Mutating a nanobody against a bacterial PTS EIIB domain

The target is the PTS EIIB type-1 domain of the PTS system beta-glucoside-specific EIIBCA component from Dickeya chrysanthemi.

Target sequence: MNYETLASEIRDGVGGQENIISVIHCATRLRFKLRDNTNANADALKNNPGIIMVVESGGQFQVVVGNQVADVYQALLSLDGMARFS

Starting nanobody, numbered sequentially along the chain: EVQLVESGGGLVQPGGSLTLSCAASGSTISGYIMAWYRQAPGKKRELVAGITGDGTTNYMDSVKGRFTISRDNAKNSVYLQMNSLRAEDTAVYYCTALEDYPSLIIARYYWGQGTLVTVSS

Predicted starting complex, target first:
């Protein structure tokens, strides 16, 4: 799976760009603040082969992608309408 | 550096059970996300189950209710209990360790050599 496809699937899985308040990343995880966590499809994300797990913690919706997270984050910000989250 | 050694694979009949073990050495795994992947002949590698340092677990849909991932930080080990095995579970199973400390800038990722599970009559 390439990073553009994975990033698009993550954006959709968290409920689309209109559900995203902010996104940052650490060494392994994308860390979203979402407007409404119930708009996310955690089951679809958990079944995505590019995603290790989904964790809701600390007021964040976290998508664990592993050590390629910086590349995935850049792909995410490159999606249409997503540059505003940088 | 972390080294991962899987064991417990073998030949089992449909409906049977196996427990896979993954022994880690070189570092404690308490700050790692541990996972099991599998790769069947002619198929892409797929994530089976994962577990965070604090015990949060994920499973792929086809194994939910049949497989259980667990960790024993005192033994520096991770396990995959596989029940109600089916022919489609036949694969080489790999243990992985991903660094997951909060202050980390670059995470290291380690893979075991794999253990073969064959489910056949």
């Amino acid at each position: 799976m390439n990073y553009e496809t994975l990033a698009s699937e993550i954006r959709d899985g968290v409920g689309g760009q209109e559900n995203i308040i902010s996104v940052i990343h650490c060494a392994t995880r994308l860390r979203f603040k979402l407007r409404d966590n119930t708009n996310a499809n955690a089951d679809a994300l958990k079944n995505n082969p590019g995603i290790i797990m989904v964790v809701e913690s600390g007021g964040q919706f976290q998508v664990v992608v592993g050590n390629q997270v910086a590349d995935v984050y850049q792909a995410l910000l490159s999606l249409d309408g997503m540059a505003r989250f940088s | 550096e972390v080294q991962l050694v899987e064991s417990g694979g073998g030949l089992v009949q449909p409906g049977g059970s196996l427990t896979l073990s993954c022994a880690a050495s070189g570092s404690t795994i308490s700050g790692y996300i541990m996972a099991w992947y599998r790769q069947a002949p002619g198929k892409k590698r797929e994530l089976v189950a994962g577990i965070t340092g604090d015990g949060t677990t994920n499973y792929m849909d086809s194994v939910k209710g049949r497989f259980t991932i667990s960790r024993d930080n005192a033994k520096n080990s991770v396990y995959l209990q596989m029940n109600s095995l089916r022919a489609e579970d036949t694969a080489v199973y790999y243990c992985t360790a991903l660094e997951d400390y909060p202050s980390l800038i670059i995470a290291r990722y380690y893979w075991g050599q794999g253990t073969l599970v064959t489910v056949s009559s």

All structures and binding effects here are computed predictions, and none has been tested by experiment.

1. Does the G50Y/I51N variant hold onto the target as well as the starting nanobody, our first template? No, it is predicted to hold on far less well. In the template, CDR2 residues Gly50 and Ile51 only graze target Met53, and the variant has no reliable binding pose. A bulky tyrosine may not fit, or a polar asparagine may unsettle the loop.

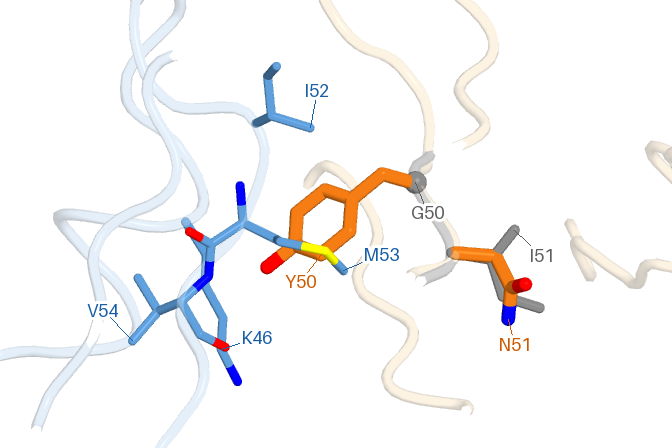
G50Y/I51N laid onto the template's pose, with old side chains gray, new ones orange, and target Lys46, Ile52, Met53 and Val54 blue. Here and below, any dashes link polar atoms that lie close in one sampled model; some don't hold up in repeat predictions, and the text doesn't count them.

2. What happens to binding if we introduce P102E? Predicted binding stays about the same. Pro102 in CDR3 has no lasting target contact, and the glutamate only brushes target Arg31, apparently too lightly for the opposite charges to help. The template stays.

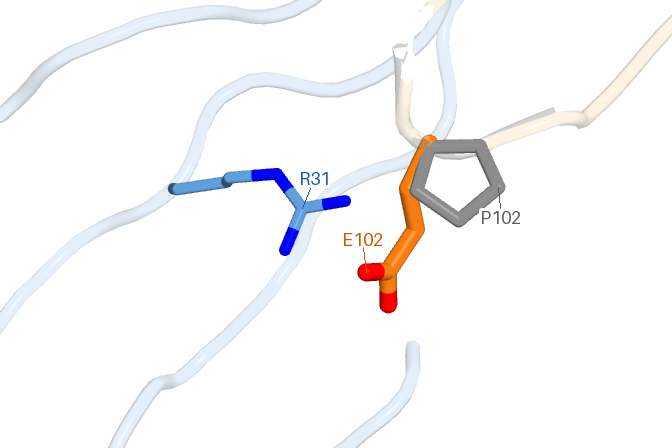
P102E with target Arg31.

3. Would G31D/S103G make a stronger or weaker binder? Neither, as the prediction is comparable to before. Position 31 in CDR1 and position 103 in CDR3 make no consistent target contact before or after. Binder Ile33 stops resting against target Val64, at no evident cost. Neither mutation is kept.

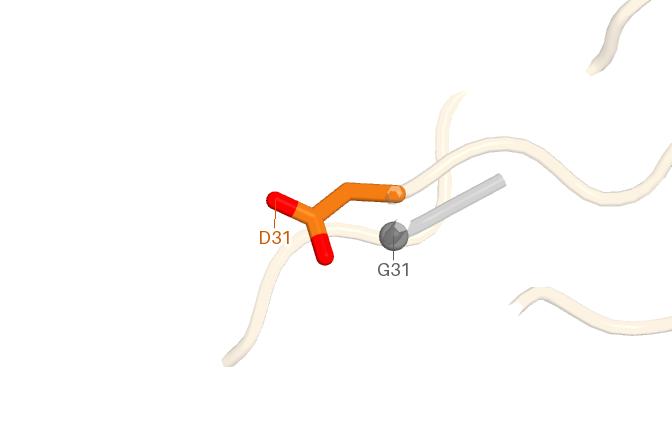
G31D, with no target residue close enough to draw.

4. Does I51T/L98I/D100A cost us anything in binding? Yes, a great deal of predicted binding is lost. In the template's CDR3, Leu98 lies against target Thr28 and Gly66, while Asp100 forms a hydrogen bond with target Thr28 and a salt bridge with Arg29. Alanine can form neither, a plausible reason the variant finds no settled pose, though the other mutations may contribute.

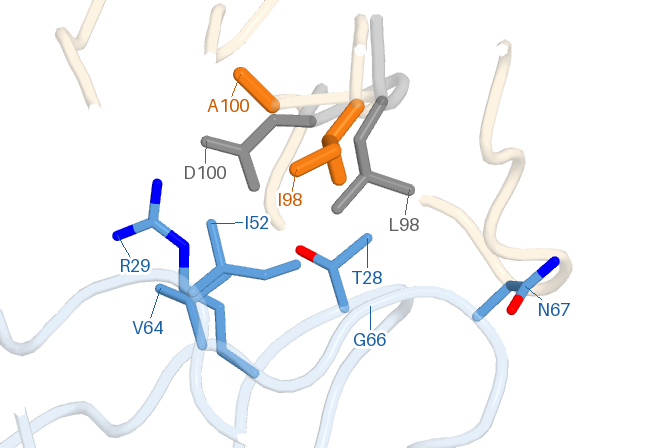
L98I/D100A with target residues including Thr28, Arg29 and Gly66.

5. What does D100Q/L104V do to predicted binding? Decline, and a large one, leaving no dependable pose. Glutamine can form hydrogen bonds but lacks the charge to pair with target Arg29. Leu104 in CDR3 only skims target Ala27, so position 100 is the likelier cause, though this pair cannot prove it.

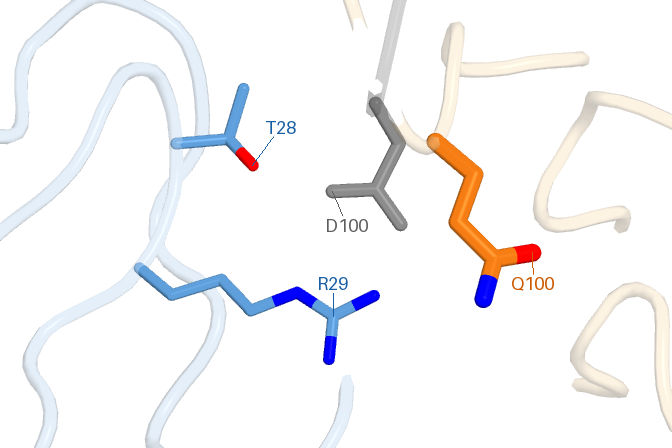
D100Q with target Thr28 and Arg29.

6. Does D100L alone hold onto the target as well as the template? No, its predicted hold is far weaker, and it cannot be placed reliably. Leucine is branched like aspartate but nonpolar, which suggests that the polar bonds to target Thr28 and Arg29 are what matter here.

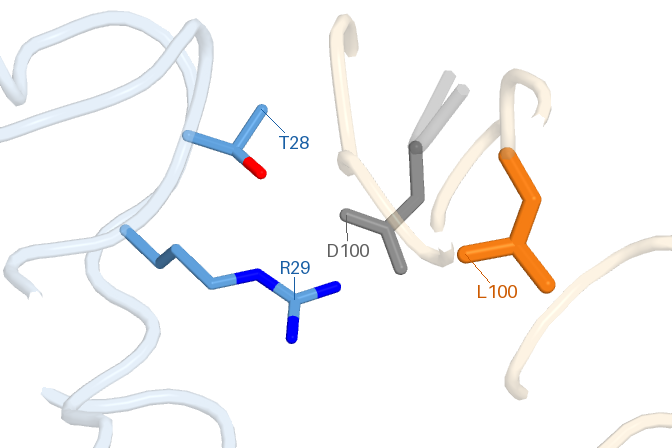
D100L with target Thr28 and Arg29.

7. What happens if we introduce T56L/N58I/A107G? Predicted binding decreases, and the pose becomes uncertain. In the template's CDR2, Asn58 sits against target Lys46 and Met53, and Thr56 grazes target Met53 and Val55. Ala107 in CDR3 lightly touches target Ala27, Thr28 and Asn67. Any of the mutations could be responsible.

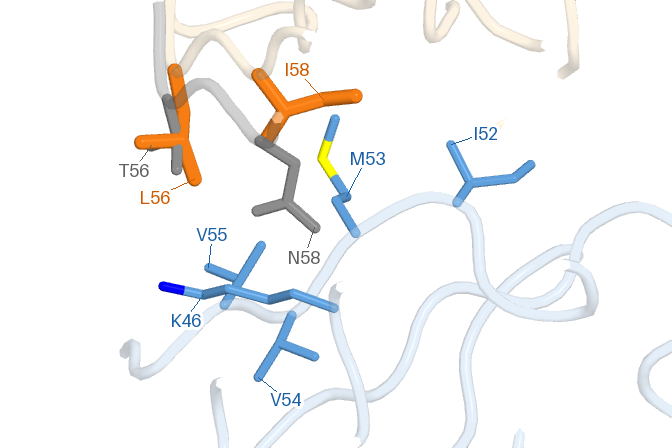
T56L/N58I with target residues including Lys46, Met53 and Val55.

8. Would D100H give a stronger or weaker binder? Much weaker in the prediction, with no convincing pose. Histidine is polar, but it is bulkier than aspartate and has no negative charge to offer target Arg29. Polarity alone seems insufficient.

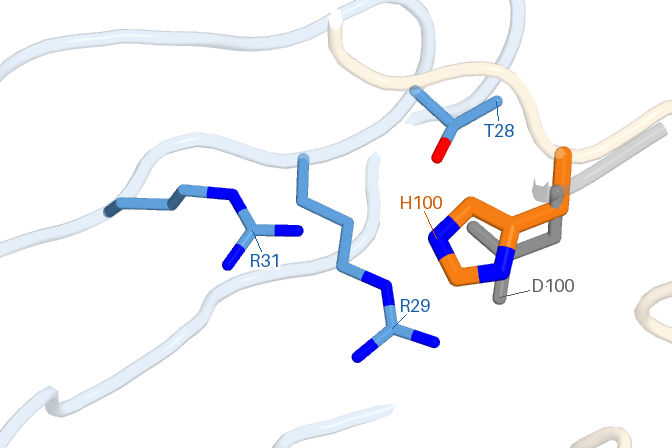
D100H laid onto the template's pose, with target Thr28, Arg29 and Arg31.

9. Does S103G/Y109W cost any binding? No, it gains predicted binding and becomes the template. Tyr109 in CDR3 rests on target Ile52, whereas the broader tryptophan ring also covers target Gly66 and Asn67. Binder Asn58 gains a hydrogen bond to the backbone of target Lys46. Position 103 still has no regular contact, so tryptophan is the likelier contributor, although it is not tested alone.

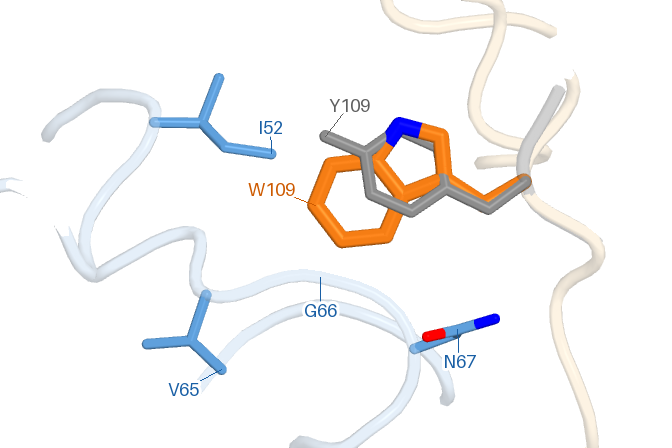
Y109W with target Ile52, Val65, Gly66 and Asn67.

10. Which word sums up the predicted effect of I33Y/I51L/T56D? Decline, a steep one, with no clear pose. In the template, Ile33 in CDR1 meets target Val64, while Ile51 and Thr56 graze target Met53. Tyrosine may crowd the interface, or aspartate may sit poorly beside the nonpolar methionine, but the effects cannot be separated.

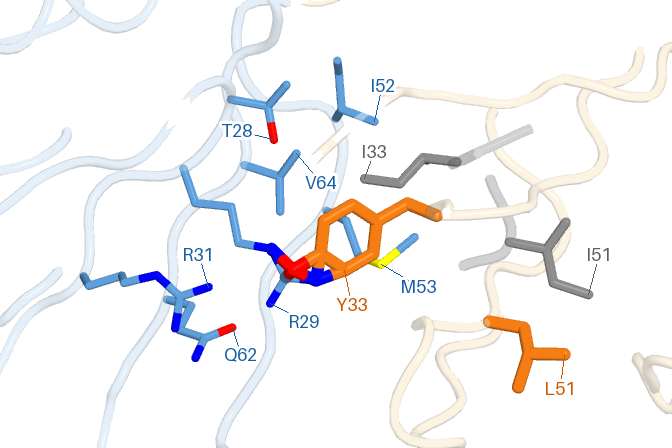
I33Y/I51L with target residues including Ile52, Met53 and Val64.

11. Does N58E/A107W hold on as well as the template? No, it is predicted to hold far less well and finds no settled pose. Binder Asn58 hydrogen-bonds to the backbone of target Lys46 and Ile52, and the backbone of binder Ala107 bonds to target Asn67. Glutamate cannot donate hydrogen bonds as asparagine does, and tryptophan may be too large for alanine's place.

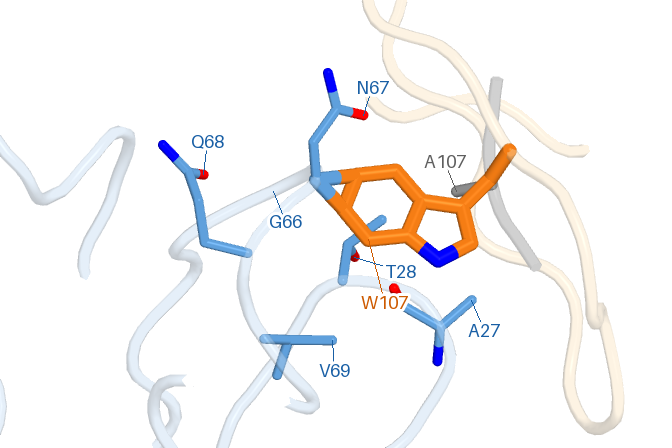
A107W with target residues including Ala27, Thr28 and Asn67.

12. What happens to binding with W109R? It stays roughly put in the prediction. Tryptophan's close packing gives way to light contact with target Ile52 and Val65 through Gln68, and binder Ala107 loses its bond to target Asn67. The contacts do not explain why this costs so little. The template keeps Trp109.

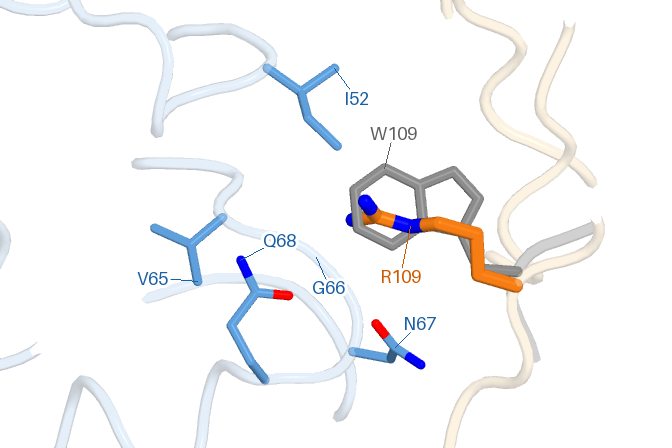
W109R with target Ile52 and Val65 through Gln68.

13. Would you call I33Q/N58E a stronger or weaker binder? Far weaker, as modeled, with no trustworthy pose. Glutamine replaces a nonpolar contact on target Val64 with a polar group, and glutamate removes the amide that bonds to the target backbone. Either could account for the loss.

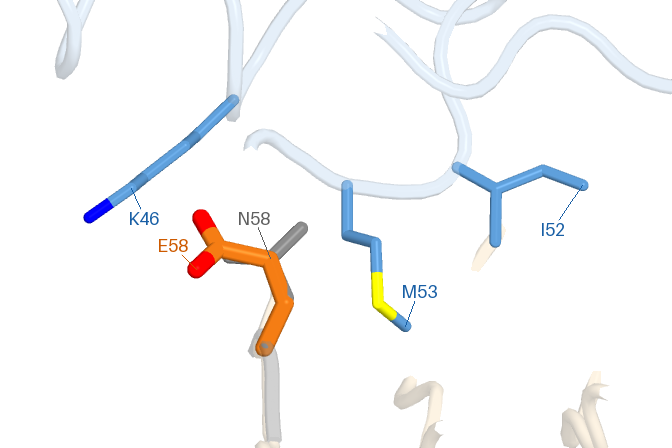
N58E laid onto the template's pose, with target Lys46, Ile52 and Met53.

14. Does N58M cost us anything? Yes, predicted binding drops sharply. Methionine still lies against target Met53 but loses the bonds to the backbone of target Lys46 and Ile52. Binder Asp61 also loses its packing and backbone hydrogen bond with target Asn47. A new backbone bond between binder Leu104 and target Ala27 does not compensate, suggesting that asparagine's amide anchors this side of the interface.

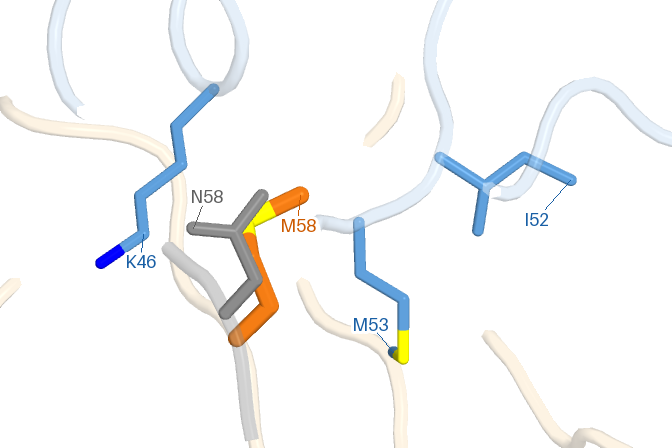
N58M with target Lys46, Ile52 and Met53.

15. What is the predicted consequence of P102E/I105T/R108E? Improvement, and all these CDR3 mutations enter the template. The contacts do not explain it: before and after, position 102 has no lasting partner, 105 grazes target Ala27, and 108 grazes target Asn67. The loop becomes more negative and less hydrophobic, but no single mutation can take the credit.

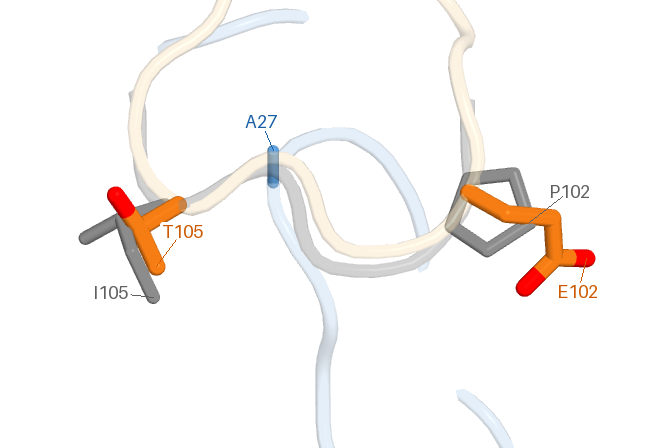
P102E/I105T with target Ala27.

16. Does W109T hold onto the target as well as before? No, its predicted hold is far weaker. Tryptophan spans target Ile52, Gly66 and Asn67, while threonine scarcely reaches Asn67. Since tyrosine and arginine are both workable here, the position seems to need size and reach more than an aromatic ring.

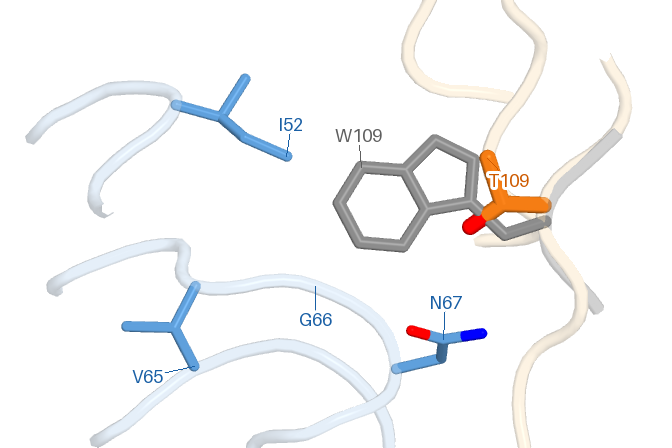
W109T with target Ile52, Val65, Gly66 and Asn67.

17. What happens if we introduce T52S? Predicted binding increases, and this variant becomes the template. Serine keeps the CDR2 contact with target Met53, while binder framework residue Met60 gains packing against target Asn48 and Pro49. Removing threonine's methyl group may let the surfaces settle together more closely.

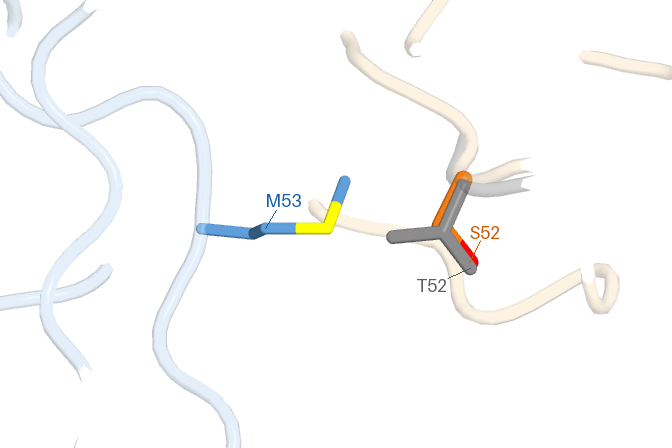
T52S with target Met53.

18. Would N58I/A107Y make a stronger or weaker binder? Much weaker by prediction, with no reliable pose. Isoleucine cannot reproduce the hydrogen bonds from binder Asn58 to the target backbone, and tyrosine may crowd the spot where binder Ala107 bonds to target Asn67. Their shares of the loss are unknown.

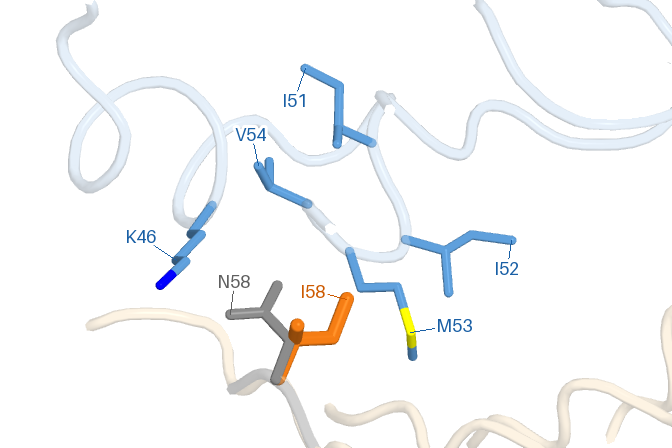
N58I laid onto the template's pose, with target residues including Lys46, Ile52 and Met53.

The best design overall is variant 17, which carries T52S/P102E/S103G/I105T/R108E/Y109W and is predicted to bind far better than the starting nanobody.

Final sequence: EVQLVESGGGLVQPGGSLTLSCAASGSTISGYIMAWYRQAPGKKRELVAGISGDGTTNYMDSVKGRFTISRDNAKNSVYLQMNSLRAEDTAVYYCTALEDYEGLTIAEWYWGQGTLVTVSS

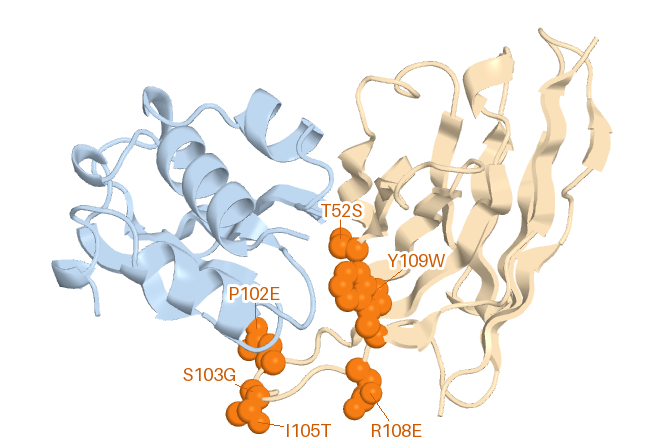
The final complex, with the target pale blue, the binder pale orange and the mutated side chains as orange spheres.

For this target, the predictions favor aspartate at binder position 100, pairing with target Thr28 and Arg29, and asparagine at 58, bonding to the backbone of target Lys46 and Ile52. They also favor a large side chain at binder 109, such as tryptophan across target Ile52, Gly66 and Asn67, and a small serine at binder 52 against target Met53. A more acidic, polar CDR3 is favored as a combined change.

Around these positions, the binder framework supplies Leu47 against target Ile52, Met60 against target Asn47 through Pro49, and Asp61 bonding to target Asn47. In CDR3, Leu98 covers target Thr28 and Gly66, Leu104 meets target Ala27, and the Ala107 backbone bonds to target Asn67.

The predictions disfavor uncharged replacements for binder Asp100, losing the amide at 58, and a short side chain at 109. Bulky aromatics at binder 33, 50 and 107 also look risky, though they appear only alongside other mutations.